User: The target is cytidylate kinase from Euryarchaeota: MPKGCLVITVSGLAGSGTTTLCRNLAKHYGFKHIYAGLIFRQMAKEMGMTLEEFQKYVELHPEIDREIDRRQIEAAKECNVVIEGRLAGWMVKNADLKIWLDAPIMERAKRVAKREGISVEEAFVKIAEREKQNRKRYLNLYGIDIEDKSIYDLIINTAHWGPDGVFAIVKAAIDHLSPSGDAGEDEKEKEVG

The starting minibinder is: MESLLAYLDEDDEITIDEIKAQKKKDKSGDMDDDFYDEAKSEAKKNGGTISLYDYLMFLREHQ

Modelled complex:
């Protein structure tokens, strides 16, 4: 990793607030925000395809499924990126900080219910079933248990803080990183950061 | 393969302008105008966007 080069991953389940955090980090630090939809659009454009044509093409060409993984890994070689994705922490092995945003399923259900205009009970059932199926899918396809949090450097239960609070916590973590492992940095200058 | 769709976050959105751009590029004729009209109508209900995931899932239902 080049000195002064930061690579951050942010992961979490539906309704955990990962996109809001990543947008705030990108705005504050000037990070490039990498996410699956961006990669999907870039690949379709590179192939001269509509999103519809590209989706059909991917269904017929299973070798392309790994291209998202490859592009996440390639993006991690750039300086000052935040990579958003449920599997990003697993795929980007050399990230400087791996963040998981957590929230109890009921809190996530409330957020989903508000966004979709459905009851909290409906949202709870919907996300519980999808998360159960996705956990099986990630384990079967990749050998990754999404519930295994051992790879994350920072886990935040976002039920306790609003978006500004989550950002402030992550900012403090980033600003106090030791990119070279150098403990000789002057304490006065850290207080400005 | 559904692995690519499993990567998409529900917060990733496609706008009405982006949907119109897809329609203009659709030279194959595989998607009828009803698909694009329905996708735009759903985006209008949601303040001008829908999730990219929902758009692509809606596409699969029109195959």
């Amino acid at each position: 990793m080049p000195k002064g080069c930061l690579v951050i991953t942010v992961s979490g389940l539906a309704g955990s607030g990962t996109t809001t955090l990543c947008r705030n980090l990108a705005k504050h630090y000037g990070f490039k925000h990498i996410y699956a939809g961006l990669i999907f659009r870039q690949m379709a454009k590179e192939m001269g395809m509509t999103l519809e044509e590209f989706q059909k093409y991917v269904e017929l060409h299973p070798e392309i499924d790994r291209e998202i993984d490859r592009r996440q890994i390639e993006a991690a070689k750039e300086c000052n990126v935040v990579i958003e994705g449920r599997l990003a922490g697993w795929m980007v092995k050399n990230a400087d900080l791996k963040i998981w945003l957590d929230a109890p399923i009921m809190e996530r259900a409330k957020r989903v219910a508000k966004r979709e205009g459905i009851s909290v009970e409906e949202a709870f059932v919907k996300i519980a079933e999808r998360e159960k199926q996705n956990r099986k899918r990630y384990l079967n396809l990749y050998g990754i248990d999404i519930e295994d949090k051992s790879i994350y450097d920072l886990i935040i239960n976002t039920a306790h803080w609003g978006p500004d609070g989550v950002f402030a916590i992550v900012k403090a973590a980033i600003d106090h990183l030791s990119p070279s492992g150098d403990a000789g940095e002057d304490e006065k200058e850290k207080e400005v950061g | 393969m559904e692995s690519l769709l499993a990567y998409l976050d529900e917060d990733d959105e496609i706008t009405i302008d982006e949907i119109k751009a897809q329609k203009k590029k659709d030279k194959s004729g595989d998607m009828d105008d009803d698909f694009y009209d329905e996708a735009k109508s759903e985006a209008k209900k949601n303040g001008g966007t829908i999730s990219l995931y929902d758009y692509l899932m809606f596409l699969r239902e029109h195959q």

Where does it sit?

Reply: Its first helix lies against target Phe40, Asp65 and Tyr138, and the acidic loop that follows reaches target Arg41, Arg115 and Arg130. Its second and fourth helices meet the target stretch from Thr50 to Glu59. All structures and outcomes here are computed predictions, with no binding measurements behind them.

User: How would E2D with L8F change engagement with the target?

Reply: Predicted engagement is about unchanged, so the starting design remains the template, the best so far. In the loop, Phe8 extends leucine's contact with target Ala36 to Gly37 and Phe40, without a net gain for the mutant. Binder position 2 only grazes target Arg137 either way.

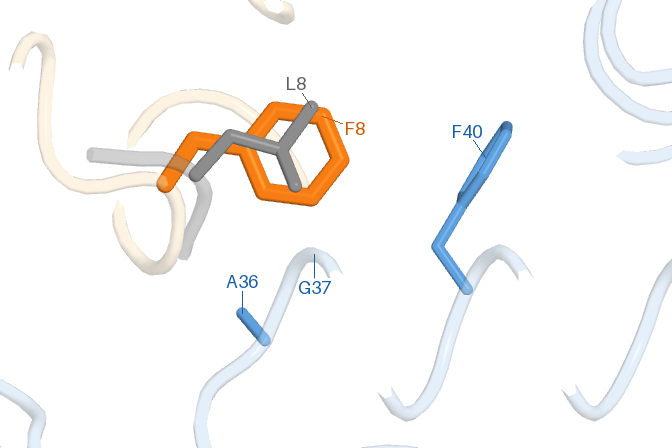
L8F beside target Ala36, Gly37 and Phe40, with the old side chain gray, the new one orange and target residues blue. Only one of the repeated predictions is pictured each time, with dashes for its possible hydrogen bonds; the discussion ignores those that don't recur across predictions.

User: Assume A6V and Q22K are introduced. Is binding predicted to drop?

Reply: No, it's predicted to stay level, and the template stands. Val6 adds packing against target Arg137 and Tyr138. In the second helix, Lys22 forms a salt bridge to target Glu52 but gives up glutamine's packing and its hydrogen bond to the target Leu51 backbone. Gains and losses may cancel.

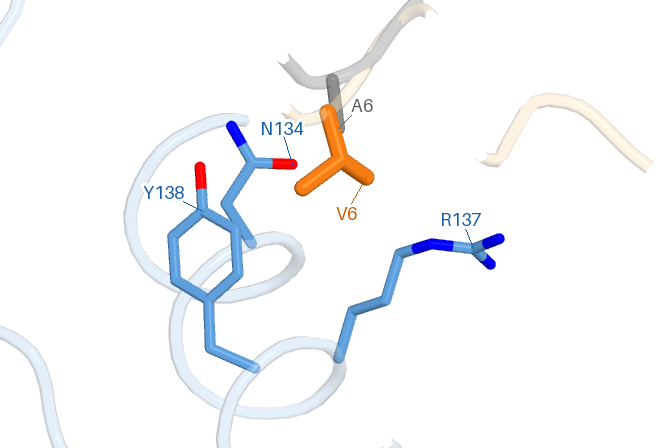
A6V near target Asn134, Arg137 and Tyr138.

User: Is it correct that the Y7K, E10D, D30L mutant outperforms the template?

Reply: Yes, by a large predicted margin, and it becomes the template. In the first helix, Tyr7 rests against target Leu87, whereas Lys7 makes salt bridges to target Asp65 and Asp69 and a hydrogen bond to Tyr142. A positive charge plausibly suits that acidic patch.

The shorter Asp10 moves its salt bridge from target Arg130 to Arg115. Loop residue Leu30 trades a bridge to target Lys56 for packing against Glu52, Glu53 and Lys56. No single swap can take the credit.

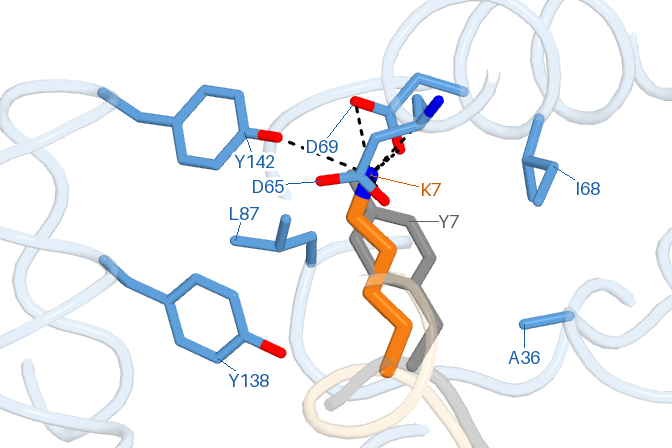
Y7K among target Asp65, Asp69, Leu87 and Tyr142.

User: Verdict on N46D with D54P?

Reply: Strongly detrimental in the prediction, with no reliable placement of the binder. In the template, Asn46 touches target Glu116 and Asp54 pairs with target Lys126. Asp46 could repel that glutamate, while proline removes the charge pair and may distort the fourth helix.

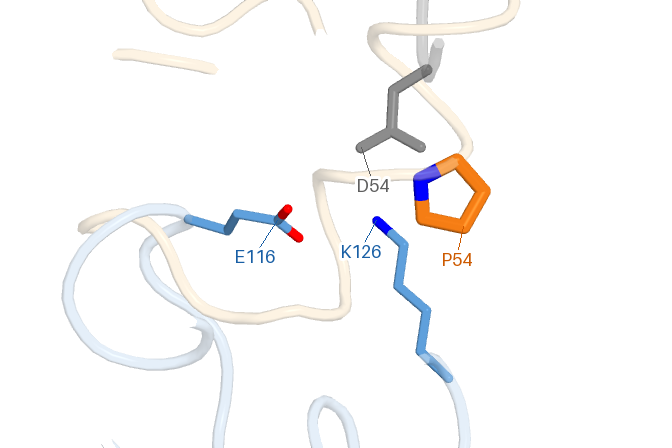
D54P overlaid on the template's pose, near target Glu116 and Lys126.

User: How do D11R and Y55R change affinity?

Reply: They probably lower it sharply, and the modelled pose becomes uncertain. Binder Asp11 hydrogen-bonds to target Thr19 beside Arg115, where another arginine could be repelled. Replacing binder Tyr55 also removes a ring that packs against and hydrogen-bonds to target Glu52.

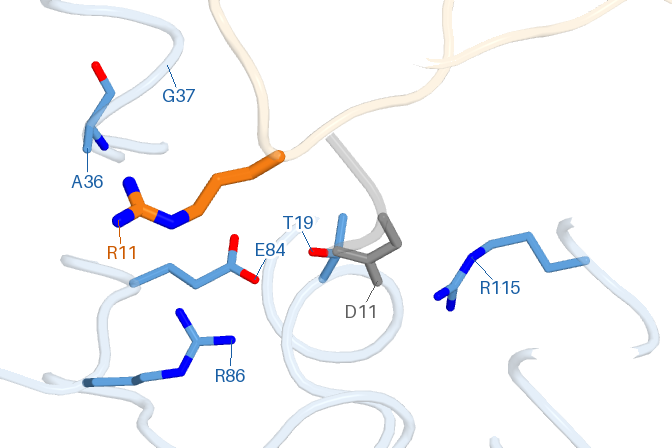
D11R on the template's pose, with target Thr19, Glu84 and Arg115.

User: How would D12E with E18A change engagement?

Reply: Predicted engagement weakens greatly, leaving no dependable pose. Binder Asp12 and Glu18 both form salt bridges to target Arg41. Alanine removes one, and the longer glutamate may misalign the other.

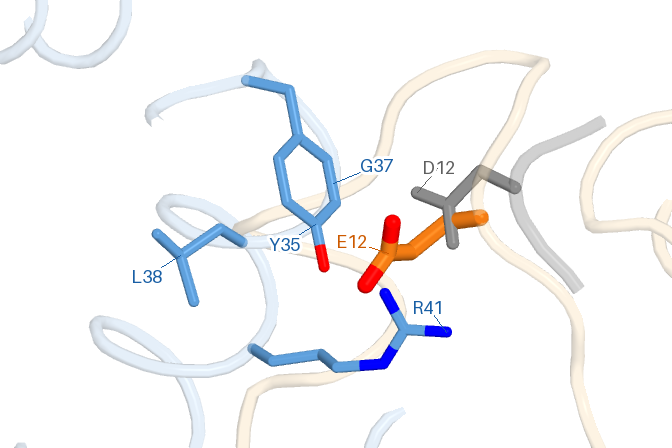
D12E on the template's pose, beside target Tyr35 and Arg41.

User: Suppose L8F comes with L59F. Is binding predicted to drop?

Reply: No, it's predicted to rise, and both swaps join the template. Here Leu8 offers only backbone hydrogen bonds, while Phe8 lies against target Ala36, Gly37 and Phe40. In the fourth helix, Phe59 meets target Glu52 as leucine does. The extra nonpolar contact may help, but L8F is neutral alongside E2D, so the gain may depend on Phe59 or the changed template.

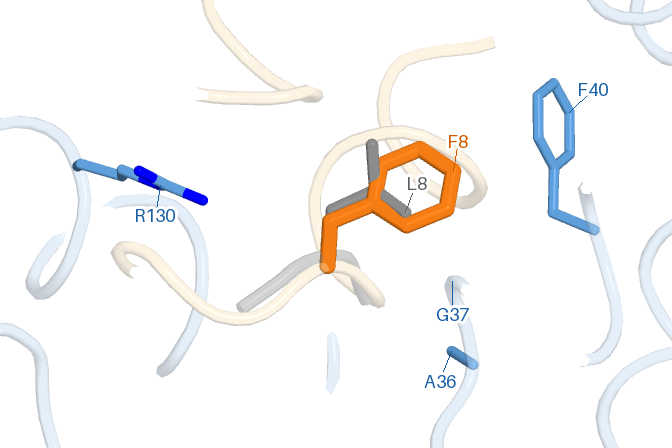
L8F with target Ala36, Gly37, Phe40 and Arg130.

User: Does the Q22R, Y53W, L56Y mutant outperform the template?

Reply: No, it's predicted to underperform badly, without a trustworthy pose. Binder Leu56 nestles among target Phe40, Leu51 and Gln55, where tyrosine may be too bulky. The other swaps could disturb Gln22's hydrogen bond to the target Leu51 backbone and Tyr53's packing against target Arg130.

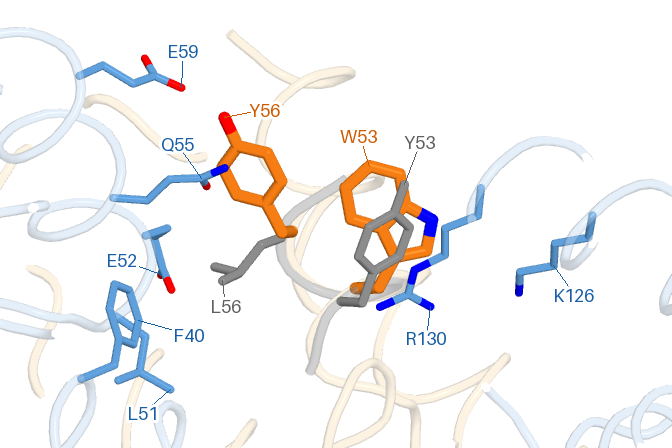
L56Y and Y53W on the template's pose, near target Phe40, Leu51, Gln55 and Arg130.

User: Verdict on D10F, Y53E and L56T?

Reply: Predicted to be highly detrimental, with the binder's position unresolved. Phe10 cannot replace Asp10's salt bridge to target Arg115. Glu53 removes the ring lying against target Arg130, and the small, polar Thr56 probably fills leucine's place by target Phe40 poorly.

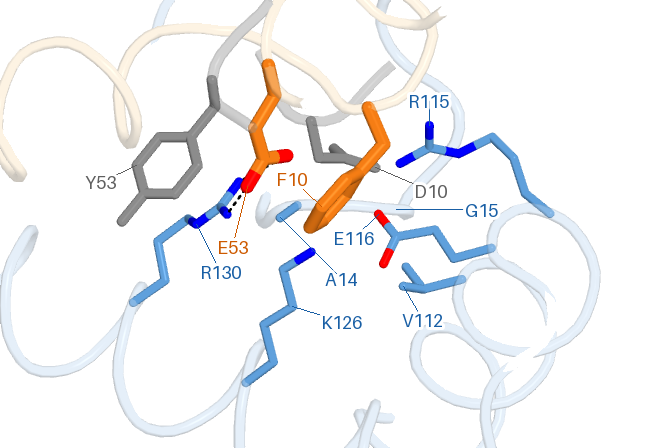
D10F and Y53E near target Ala14, Arg115 and Arg130.

User: How do K25E and K27R change affinity?

Reply: Predicted affinity hardly moves, so neither is kept. Binder position 25 only brushes target Thr50 with either charge, and position 27 has no lasting contact, which probably explains the tolerance.

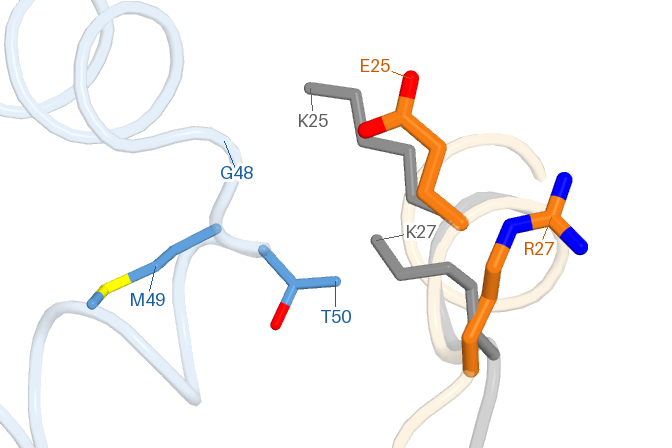
K25E and K27R with target Gly48, Met49 and Thr50.

User: How would D9N with D12A change engagement?

Reply: It weakens severely in the prediction, and no convincing pose emerges. Asn9 should ease repulsion from target Glu84, but Ala12 forfeits the carboxylate that pairs with target Arg41. Both mutants replacing Asp12 fare poorly, suggesting it matters, though neither isolates it.

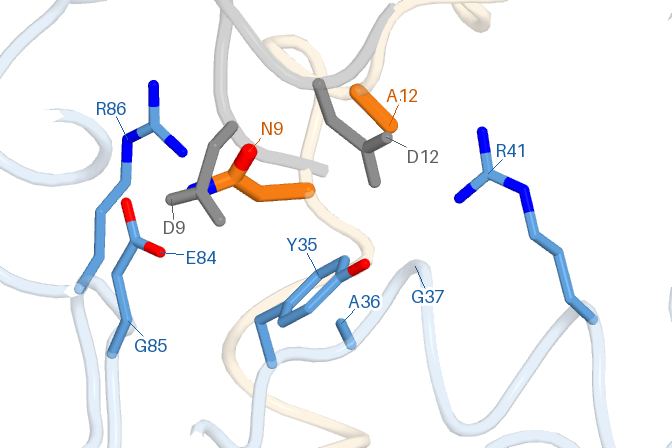
D9N and D12A on the template's pose, near target Tyr35, Arg41 and Glu84.

User: Assume M31E and R60L are introduced. Is binding expected to drop?

Reply: No, it's expected to hold level, and the template stays. Neither residue at binder position 31 touches the target consistently. Leu60 lies against target Gln55 just as Arg60 does, so that charge seems dispensable.

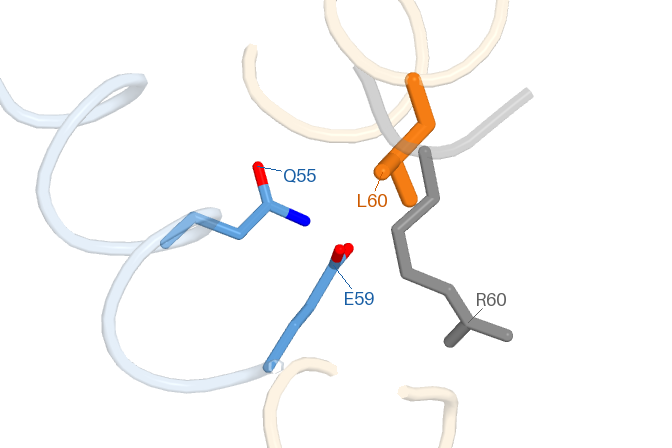
R60L beside target Gln55 and Glu59.

User: Is it correct that L5Q with N46W beats the template?

Reply: No, it's predicted to do far worse. In the third helix, Trp46 keeps asparagine's contacts with target Glu116 and adds Gly117 and Ile118. Position 5 stays marginal to the interface, though binder Leu4 loses contacts with target Gln55 and Asp65. The contacts don't readily explain so large a drop.

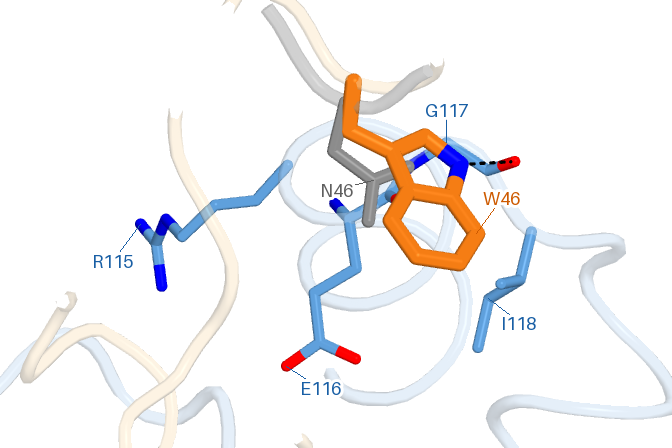
N46W beside target Glu116, Gly117 and Ile118.

User: Verdict on F8L with D54I?

Reply: Very detrimental as modelled, with no reliable pose. Leu8 gives up the ring against target Phe40, and Ile54 cannot pair with target Lys126. Since earlier templates accommodate Leu8, losing Asp54 is the likelier cause.

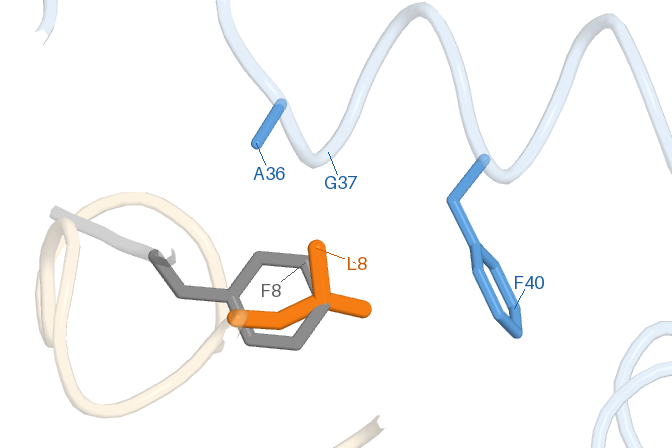
F8L near target Ala36, Gly37 and Phe40.

User: How do E13L and T49S change affinity?

Reply: They're predicted to raise it, and both strand swaps are carried forward. Leu13 keeps glutamate's backbone hydrogen bond to target Arg41, and position 49 has no steady contact either way. The effect may be indirect: binder Asp10 gains a salt bridge to target Arg130, and binder Asp11 one to target Arg115, while each loses a hydrogen bond.

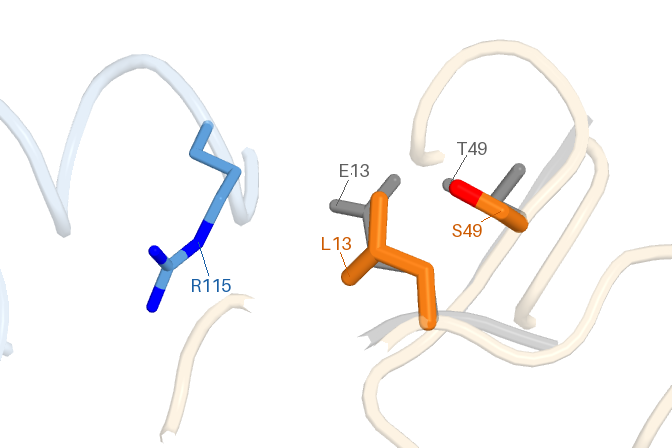
E13L and T49S with target Arg115.

User: How would M31A with Y53R change engagement?

Reply: Predicted engagement strengthens, and this mutant becomes the template. Ala31, like methionine, only skims target Glu52. Arg53 keeps tyrosine's packing against target Arg130 despite their like charges, so these contacts don't explain the gain. Elsewhere, binder Leu30 gains packing against target Lys56, and binder Leu56 a backbone hydrogen bond to target Gln55.

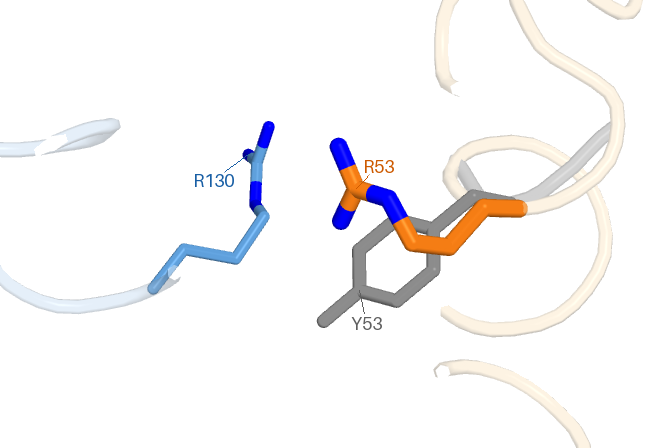
Y53R beside target Arg130.

User: Which design is best overall?

Reply: This last template, carrying Y7K, L8F, E10D, E13L, D30L, M31A, T49S, Y53R and L59F. It is predicted to bind far better than the start, with a confidently modelled interface. Its sequence is: MESLLAKFDDDDLITIDEIKAQKKKDKSGLADDDFYDEAKSEAKKNGGSISLRDYLMFFREHQ

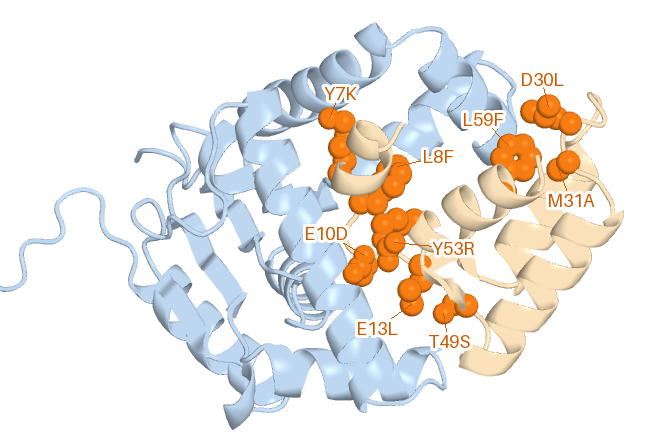
The final complex, with the target pale blue, the binder pale orange and side chains that differ from the start as orange spheres.

User: What does this target want from a binder?

Reply: The predictions favor a positive Lys7 facing target Asp65 and Asp69, with nonpolar Leu4, Phe8 and Leu56 around target Phe40. They favor short acidic side chains at binder positions 10 to 12 for target Arg130, Arg115 and Arg41, supported by binder Glu18. Binder Asp54 pairs with target Lys126, while binder Leu30, Tyr55 and Phe59 cover the target helix from Glu52 to Lys56.

Because the swaps come in groups, these individual roles are inferences. The predictions argue against removing or reversing the charges at binder positions 10 to 12, replacing Asp54, or putting a bulkier or polar residue in place of Leu56. Extra contact alone is no guarantee of better predicted binding.